A binder for this site on a (2Fe-2S)-binding protein from Pseudomonadota has to cover exposed hydrophobic side chains while accommodating an aspartate and an arginine close by. The binder here is a nanobody, and all structures and binding effects come from computation, not measurement.

Target sequence: MAFTPITPADMAPGTSRFVQHAGAAFLVVRDGDGTLHALDGLCSHALLPLEGARVRRGHVLCPHHGARFEIATGAAKGPPAHCGLRTWPVREKDAMIELDLSA

Starting nanobody: QLQLQESGPGLVKPSETLSLTCTVSGGLSGFGAYIWGWIRQPPGKGLEWIGHIYDGRYTNYNPSLENRVTISVDTSKNQFSLKLSSVTAADTAVYYCARLAFVGVGRFEPDVRGQGTLVTVSS

Co-folded model of the target and the binder:
């Protein structure tokens, strides 16, 4: 288990943030109840960035094609999504959001 | 510090399969979080992207090569591989494995690269 600080914890509920760390990309979500989640920042074989993804009722919406993904599981929720997103363990510590990249 | 090292035969006969392995070492956490790729440099020419793999399964290949290329991952060994089938003399090059960094939509650049290994396709 190797939590790594990746971005400040100054995220409002119901927002997402696209974060790059050492060339890898992640989408961090603080959902409406304040719970943190972390997902892959690049979607499927085209590796399209999820920067600007909107958060709505437990889902994120891809800005490129409107695909929906469940925040807690990464599961794709209908067309046009082809695949789910990986999730990463995430925590808030010392005013930073940290991911466990060993998962 | 992260280190990548290519291994495999340096001489391959025409029509056979070129097979290389990249071993990743040096304090890496989260092997599966990164994009791993292969590039090559034919003699006297520039670098040519061959392909890459994300999440151990999402591959993207240079269209000119895609019918002959397979990239795969063994996360238990921190290794990824290249197979290039039906080689000709045109496939003679220095082959590099690399970690690729996202730098824009559809654009990836190596941020860590191996030393390279020469593969010669010759009878």
């Amino acid at each position: 288990m190797a939590f790594t600080p990746i971005t400040p914890a100054d995220m409002a509920p119901g927002t997402s943030r696209f974060v790059q760390h050492a060339g890898a990309a992640f989408l961090v979500v603080r959902d409406g109840d304040g719970t943190l989640h972390a997902l892959d920042g690049l979607c499927s074989h085209a590796l399209l960035p999820l920067e600007g993804a909107r958060v709505r009722r437990g889902h994120v919406l891809c800005p490129h094609h409107g695909a929906r993904f469940e925040i807690a599981t990464g599961a794709a929720k209908g067309p046009p999504a082809h695949c789910g997103l990986r999730t990463w363990p995430v925590r808030e510590k010392d005013a930073m959001i940290e991911l466990d990249l060993s998962a | 510090q992260l280190q990548l090292q290519e291994s495999g035969p340096g001489l391959v006969k025409p029509s056979e399969t070129l097979s290389l392995t990249c071993t990743v070492s040096g304090g890496l956490s989260g092997f599966g979080a990164y994009i791993w790729g292969w590039i090559r440099q034919p003699p006297g020419k520039g670098l040519e992207w061959i392909g890459h793999i994300y999440d151990g399964r999402y591959t993207n290949y240079n269209p000119s090569l895609e019918n002959r290329v397979t990239i795969s991952v063994d996360t238990s060994k921190n290794q990824f591989s290249l197979k290039l089938s039906s080689v000709t003399a045109a496939d003679t090059a220095v082959y590099y494995c690399a970690r690729l960094a996202f730098v824009g939509v559809g654009r990836f650049e190596p941020d860590v690269r191996g030393q390279g290994t020469l593969v010669t396709v010759s009878s």

Numbering is sequential along each chain, with no antibody scheme. At the start, CDR1 lies against the target's Ala22, Ala24, Phe26 and Trp88. CDR2 faces its Asp40, Arg86 and Leu47, and CDR3 covers its Phe18, Leu42 and Pro49. Each step modifies the running best, initially this design, and is judged against it.

Bottom line on G30P with F102Y: poorer predicted binding. In the running best, the CDR1 backbone at Gly30 hydrogen-bonds to target Leu101, and Phe102 in CDR3 rests on target Phe18, Leu42 and Pro49. Proline constrains a backbone and tyrosine adds a polar hydroxyl, but the variant cannot be placed reliably, so the cause stays open.

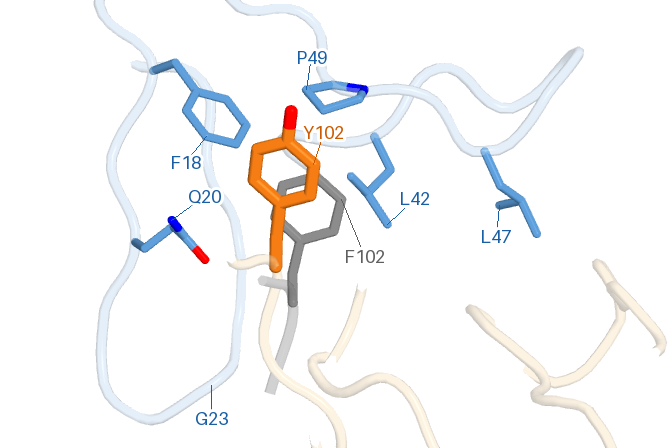
F102Y, with the old side chain gray, the new one orange, and target residues including Phe18, Leu42 and Pro49 blue. The close-ups each come from a single predicted structure, whose polar contacts are dashed; the discussion ignores those that don't recur across predictions.

Combining I35V, H52V, Y54K and F102L is likely an improvement in predicted binding. In CDR2, Lys54 replaces tyrosine's hydrogen bond to target Asp40 with a salt bridge and still lies against target Leu47. Leu102 keeps target Phe18 and Pro49 covered, while Val35 and Val52 only graze the surface. The charge pair is a plausible contributor, though this step does not isolate it. All four changes carry forward.

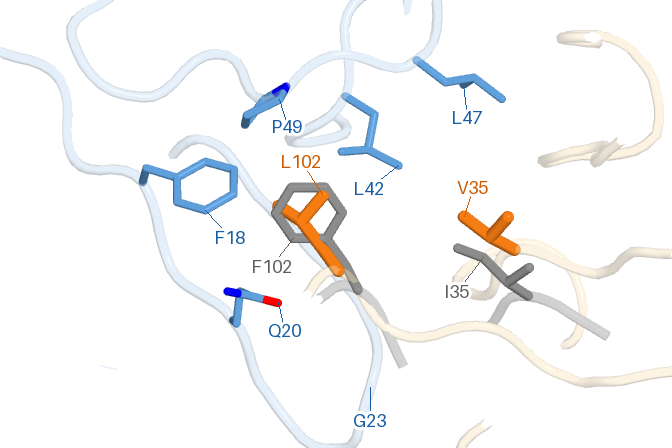
F102L and I35V with target Phe18, Gln20, Leu42 and Pro49.

Y34L with V35W likely disfavors complex formation, by a large computed margin. In CDR1, Tyr34 lies over target Gly23 and Ala24, and Val35 just reaches target Leu42. The variant yields no trustworthy arrangement. Losing the flat ring or crowding the loop with tryptophan could be responsible.

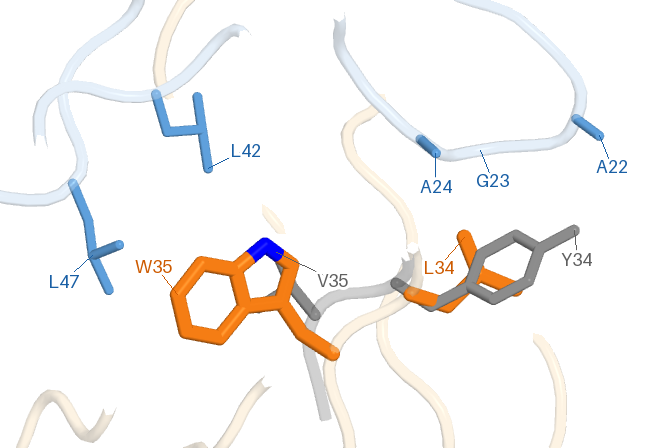
Y34L and V35W with target Gly23, Ala24 and Leu42.

Bottom line on K54Y, D55Y, A101G and V103L: much poorer predicted binding. The tyrosines remove the charges that pair Lys54 with target Asp40 and Asp55 with target Arg86, whereas the two CDR3 positions have little or no contact to lose. That suggests the salt bridges matter, but there is no dependable model of this complex to check.

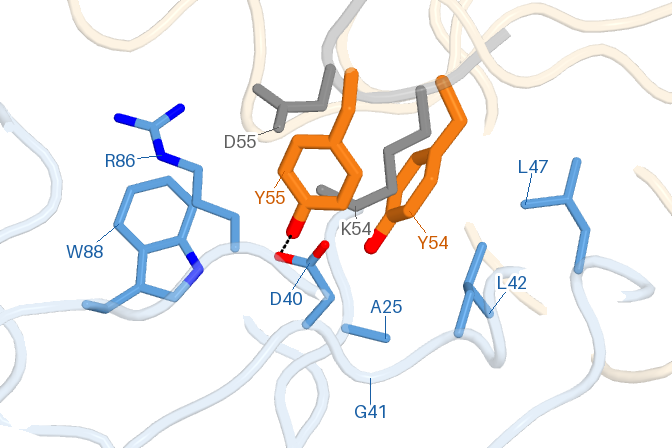
D55Y and K54Y with target Asp40, Leu47 and Arg86.

Y58V is predicted to be an improvement. In CDR2, Tyr58 touches target Ser44 and Cys83 and hydrogen-bonds to the backbone of target Gly84. Valine keeps only Ser44 of these and adds target Leu47. A compact hydrophobic group beside that leucine seems worth more than the hydrogen bond, and Val58 joins the running best.

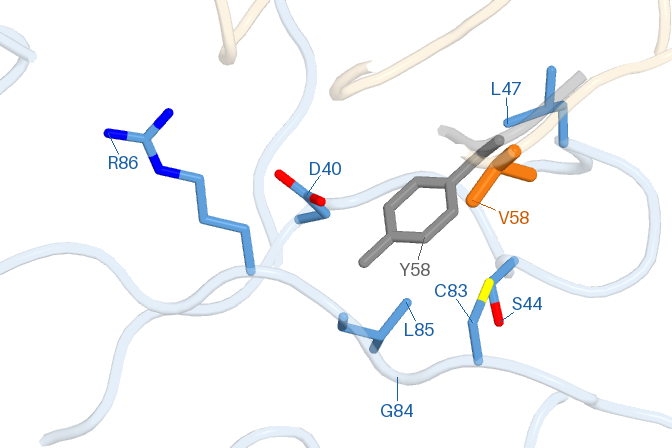
Y58V with target Ser44, Leu47, Cys83 and Gly84.

Together, G32I, R99T, L100I and G106R are expected to disfavor complex formation strongly. Ile32 in CDR1 settles against target Arg86 and Trp88. In CDR3, however, Thr99 and Arg106 find no lasting partner, Ile100 stays marginal, and Val105 leaves target Pro49. A disturbed CDR3 may outweigh the added CDR1 contact.

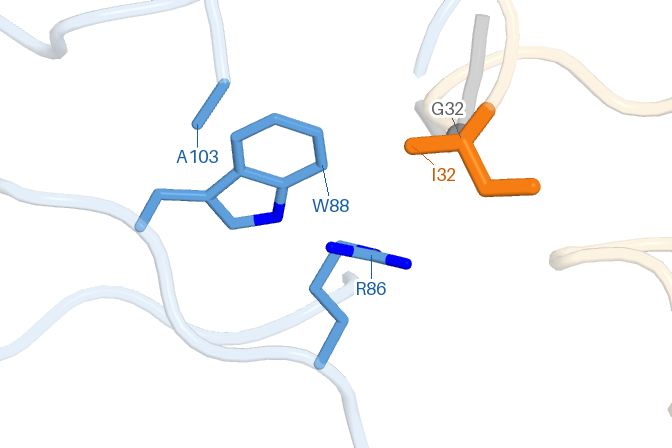
G32I with target Arg86 and Trp88.

Bottom line on K54S: poorer predicted binding. Serine still touches target Leu47 but cannot form the salt bridge to target Asp40. CDR1 also trades its backbone hydrogen bond to target Leu101 for one to target Arg86. This single change supports the value of a long, positive side chain at position 54.

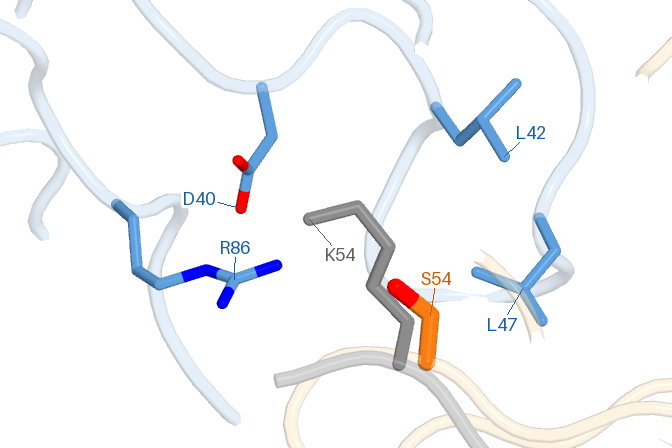
K54S with target Asp40 and Leu47.

N60W is likely a setback for modelled binding. Asn60 in CDR2 brushes target Ala46 and Leu47, while tryptophan holds no contact. Binder Thr59 gains target Leu47, but Val58 loses its packing and Arg57 loses a hydrogen bond to the backbone of target Gly84. The bulky ring may unsettle its neighbors.

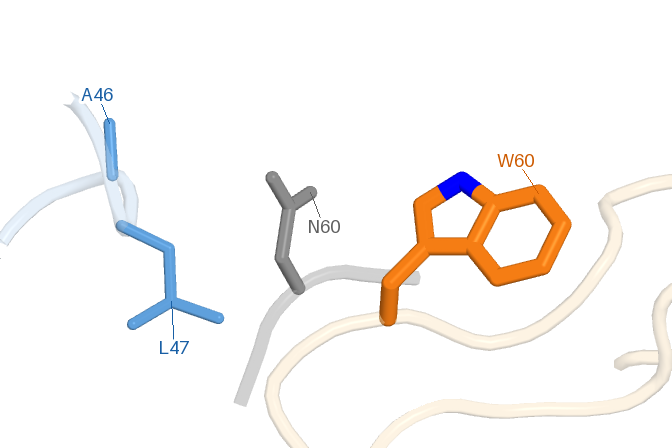
N60W with target Ala46 and Leu47.

The set G32R, K54R, V58Y and L102Y likely disfavors complex formation, and the computed loss is large. Arg32 brings a positive charge close to target Arg86, and Tyr58 gives up target Leu47. Arg54 preserves the bridge to target Asp40, while Tyr102 exchanges target Leu42 for Gln20. Repulsion and the loss of Val58 are reasonable suspects, though their shares cannot be separated.

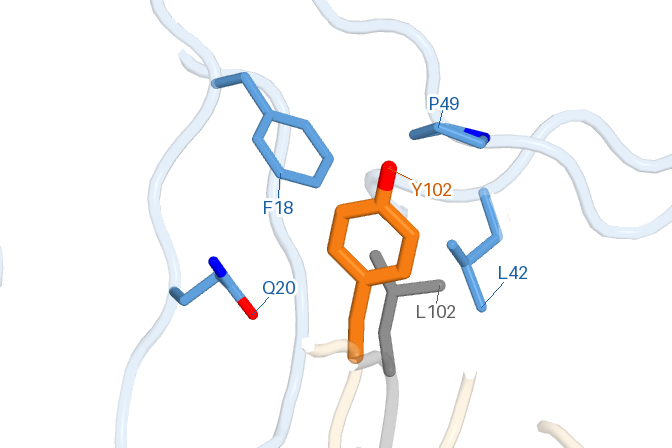
L102Y with target Phe18, Gln20, Leu42 and Pro49.

Bottom line on V58Y with L102F: weaker binding is expected. Phe102 meets target Phe18, Leu42 and Pro49 just as leucine does. Tyr58 leaves target Leu47 and takes over the hydrogen bond to target Gly84 from binder Arg57. Undoing Y58V could explain the loss alone, so this says little against phenylalanine.

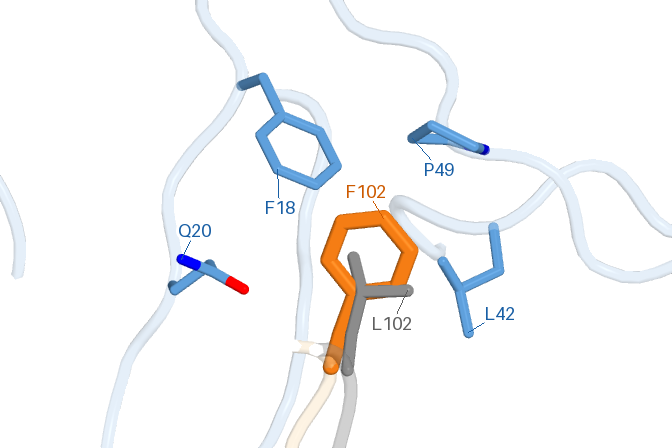
L102F with target Phe18, Leu42 and Pro49.

G32T is likely a wash for predicted binding. Glycine only skims target Arg86 and Trp88, whereas threonine hydrogen-bonds to Arg86. Meanwhile binder Asp55 loses its salt bridge to that same arginine, so gain and loss may cancel. The running best keeps Gly32.

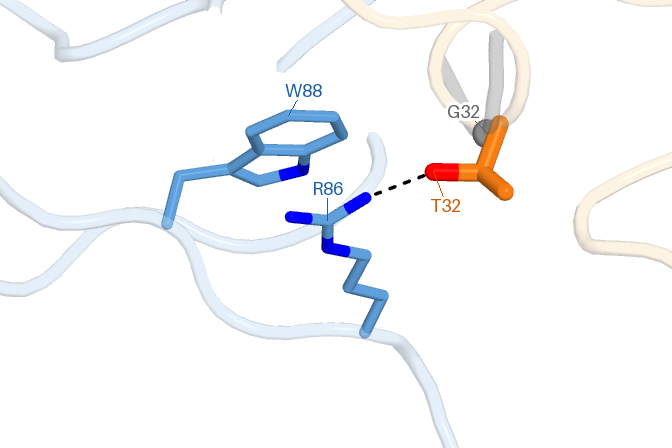
G32T with target Arg86 and Trp88.

N60Y with V105W is predicted to disfavor complex formation. Tyr60 remains at the fringe, near target Leu47. In CDR3, Val105 rests on target Pro49, but the larger tryptophan makes no persistent contact. Lost packing is a possible cause, although either change could contribute.

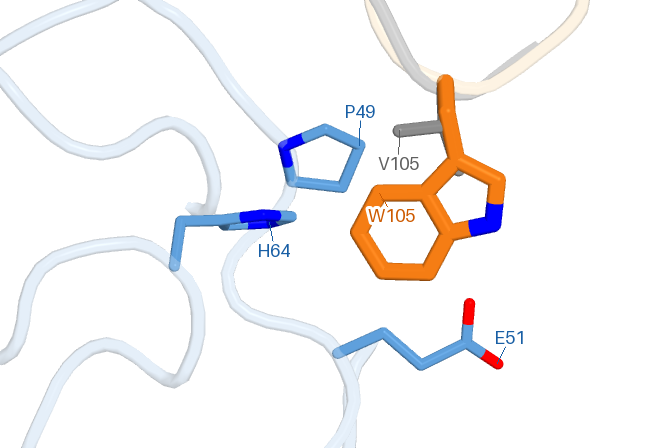
V105W with target Pro49, Glu51 and His64.

Bottom line on L102G: poorer computed binding. Glycine has no side chain to replace leucine's packing against target Phe18, Leu42 and Pro49. Binder Val105 and Phe108 also lose their hold on this patch, which suggests that Leu102 both buries hydrophobic surface and steadies CDR3.

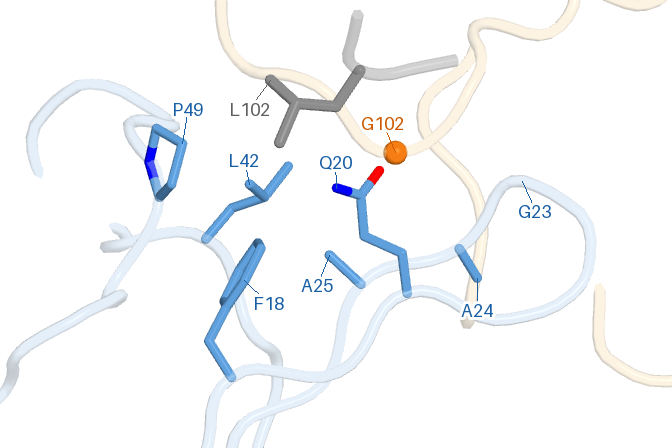
L102G with target Phe18, Gln20, Leu42 and Pro49.

N60K is likely an improvement in modelled binding. Lysine, like asparagine, makes only glancing contact with target Ala46 and Leu47, so the contacts do not explain the gain. Lys60 carries forward.

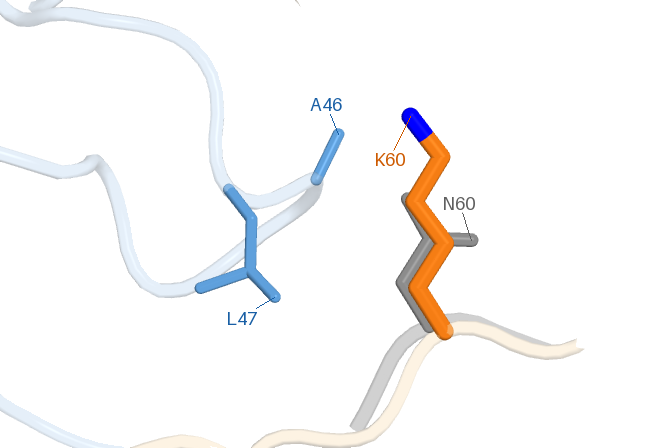
N60K with target Ala46 and Leu47.

V58R is expected to disfavor complex formation. Arginine keeps target Ser44 and Leu47 and adds, also on the target, a salt bridge to Asp40, a hydrogen bond to the Leu42 backbone and contact with Cys83. Binder Phe108, however, loses target Leu47. Burying another positive charge where Lys54 already pairs with the aspartate may cost more than the new contacts return.

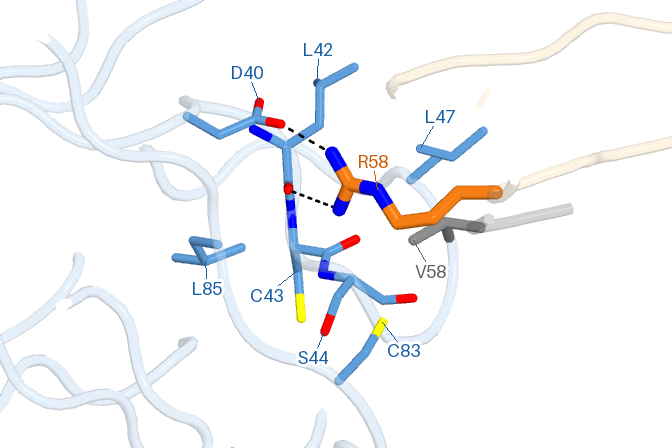
V58R with target Asp40, Leu42, Ser44, Leu47 and Cys83.

Bottom line on L28S with G56S: improved predicted binding. Neither position 28 in CDR1 nor position 56 in CDR2 has a sustained contact with the target before or after, so the interface offers no explanation and neither change can be singled out. Both are kept.

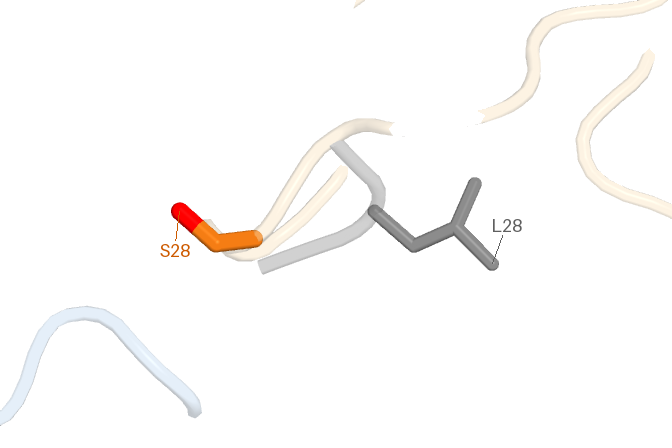
L28S, with the old binder laid onto the new pose and no target residue close enough to draw.

The overall best design carries L28S, I35V, H52V, Y54K, G56S, Y58V, N60K and F102L. It is predicted to bind far better than the start, with moderate confidence in the modelled interface.

Final nanobody: QLQLQESGPGLVKPSETLSLTCTVSGGSSGFGAYVWGWIRQPPGKGLEWIGVIKDSRVTKYNPSLENRVTISVDTSKNQFSLKLSSVTAADTAVYYCARLALVGVGRFEPDVRGQGTLVTVSS

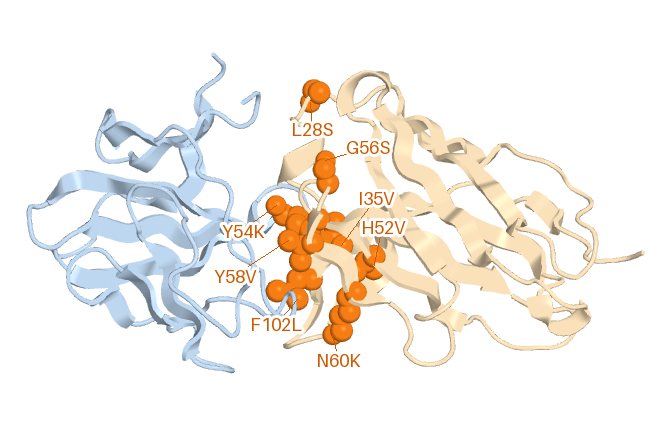
The whole final complex, with the target pale blue, the binder pale orange and side chains that differ from the start as orange spheres.

For this target, the predictions favor matched charges beside compact hydrophobic packing. In CDR2 that means a long, positive side chain at 54 for target Asp40 and a small hydrophobic one at 58 for target Ser44 and Leu47. In CDR3 it means a hydrophobic side chain such as leucine at 102, over target Phe18, Leu42 and Pro49. Lysine is also favored at 60, for unclear reasons. The binder's Gly30 backbone, Ala33, Tyr34, Arg57 and Phe108 complete the interface, along with Asp55 opposite target Arg86, though none is tested alone.

The predictions argue against serine at 54, glycine at 102, tyrosine or arginine at 58 and tryptophan at 60. More tentatively, they discourage a positive charge at 32 beside target Arg86. Extra contacts alone do not ensure better predicted binding, particularly when existing ones are lost in exchange.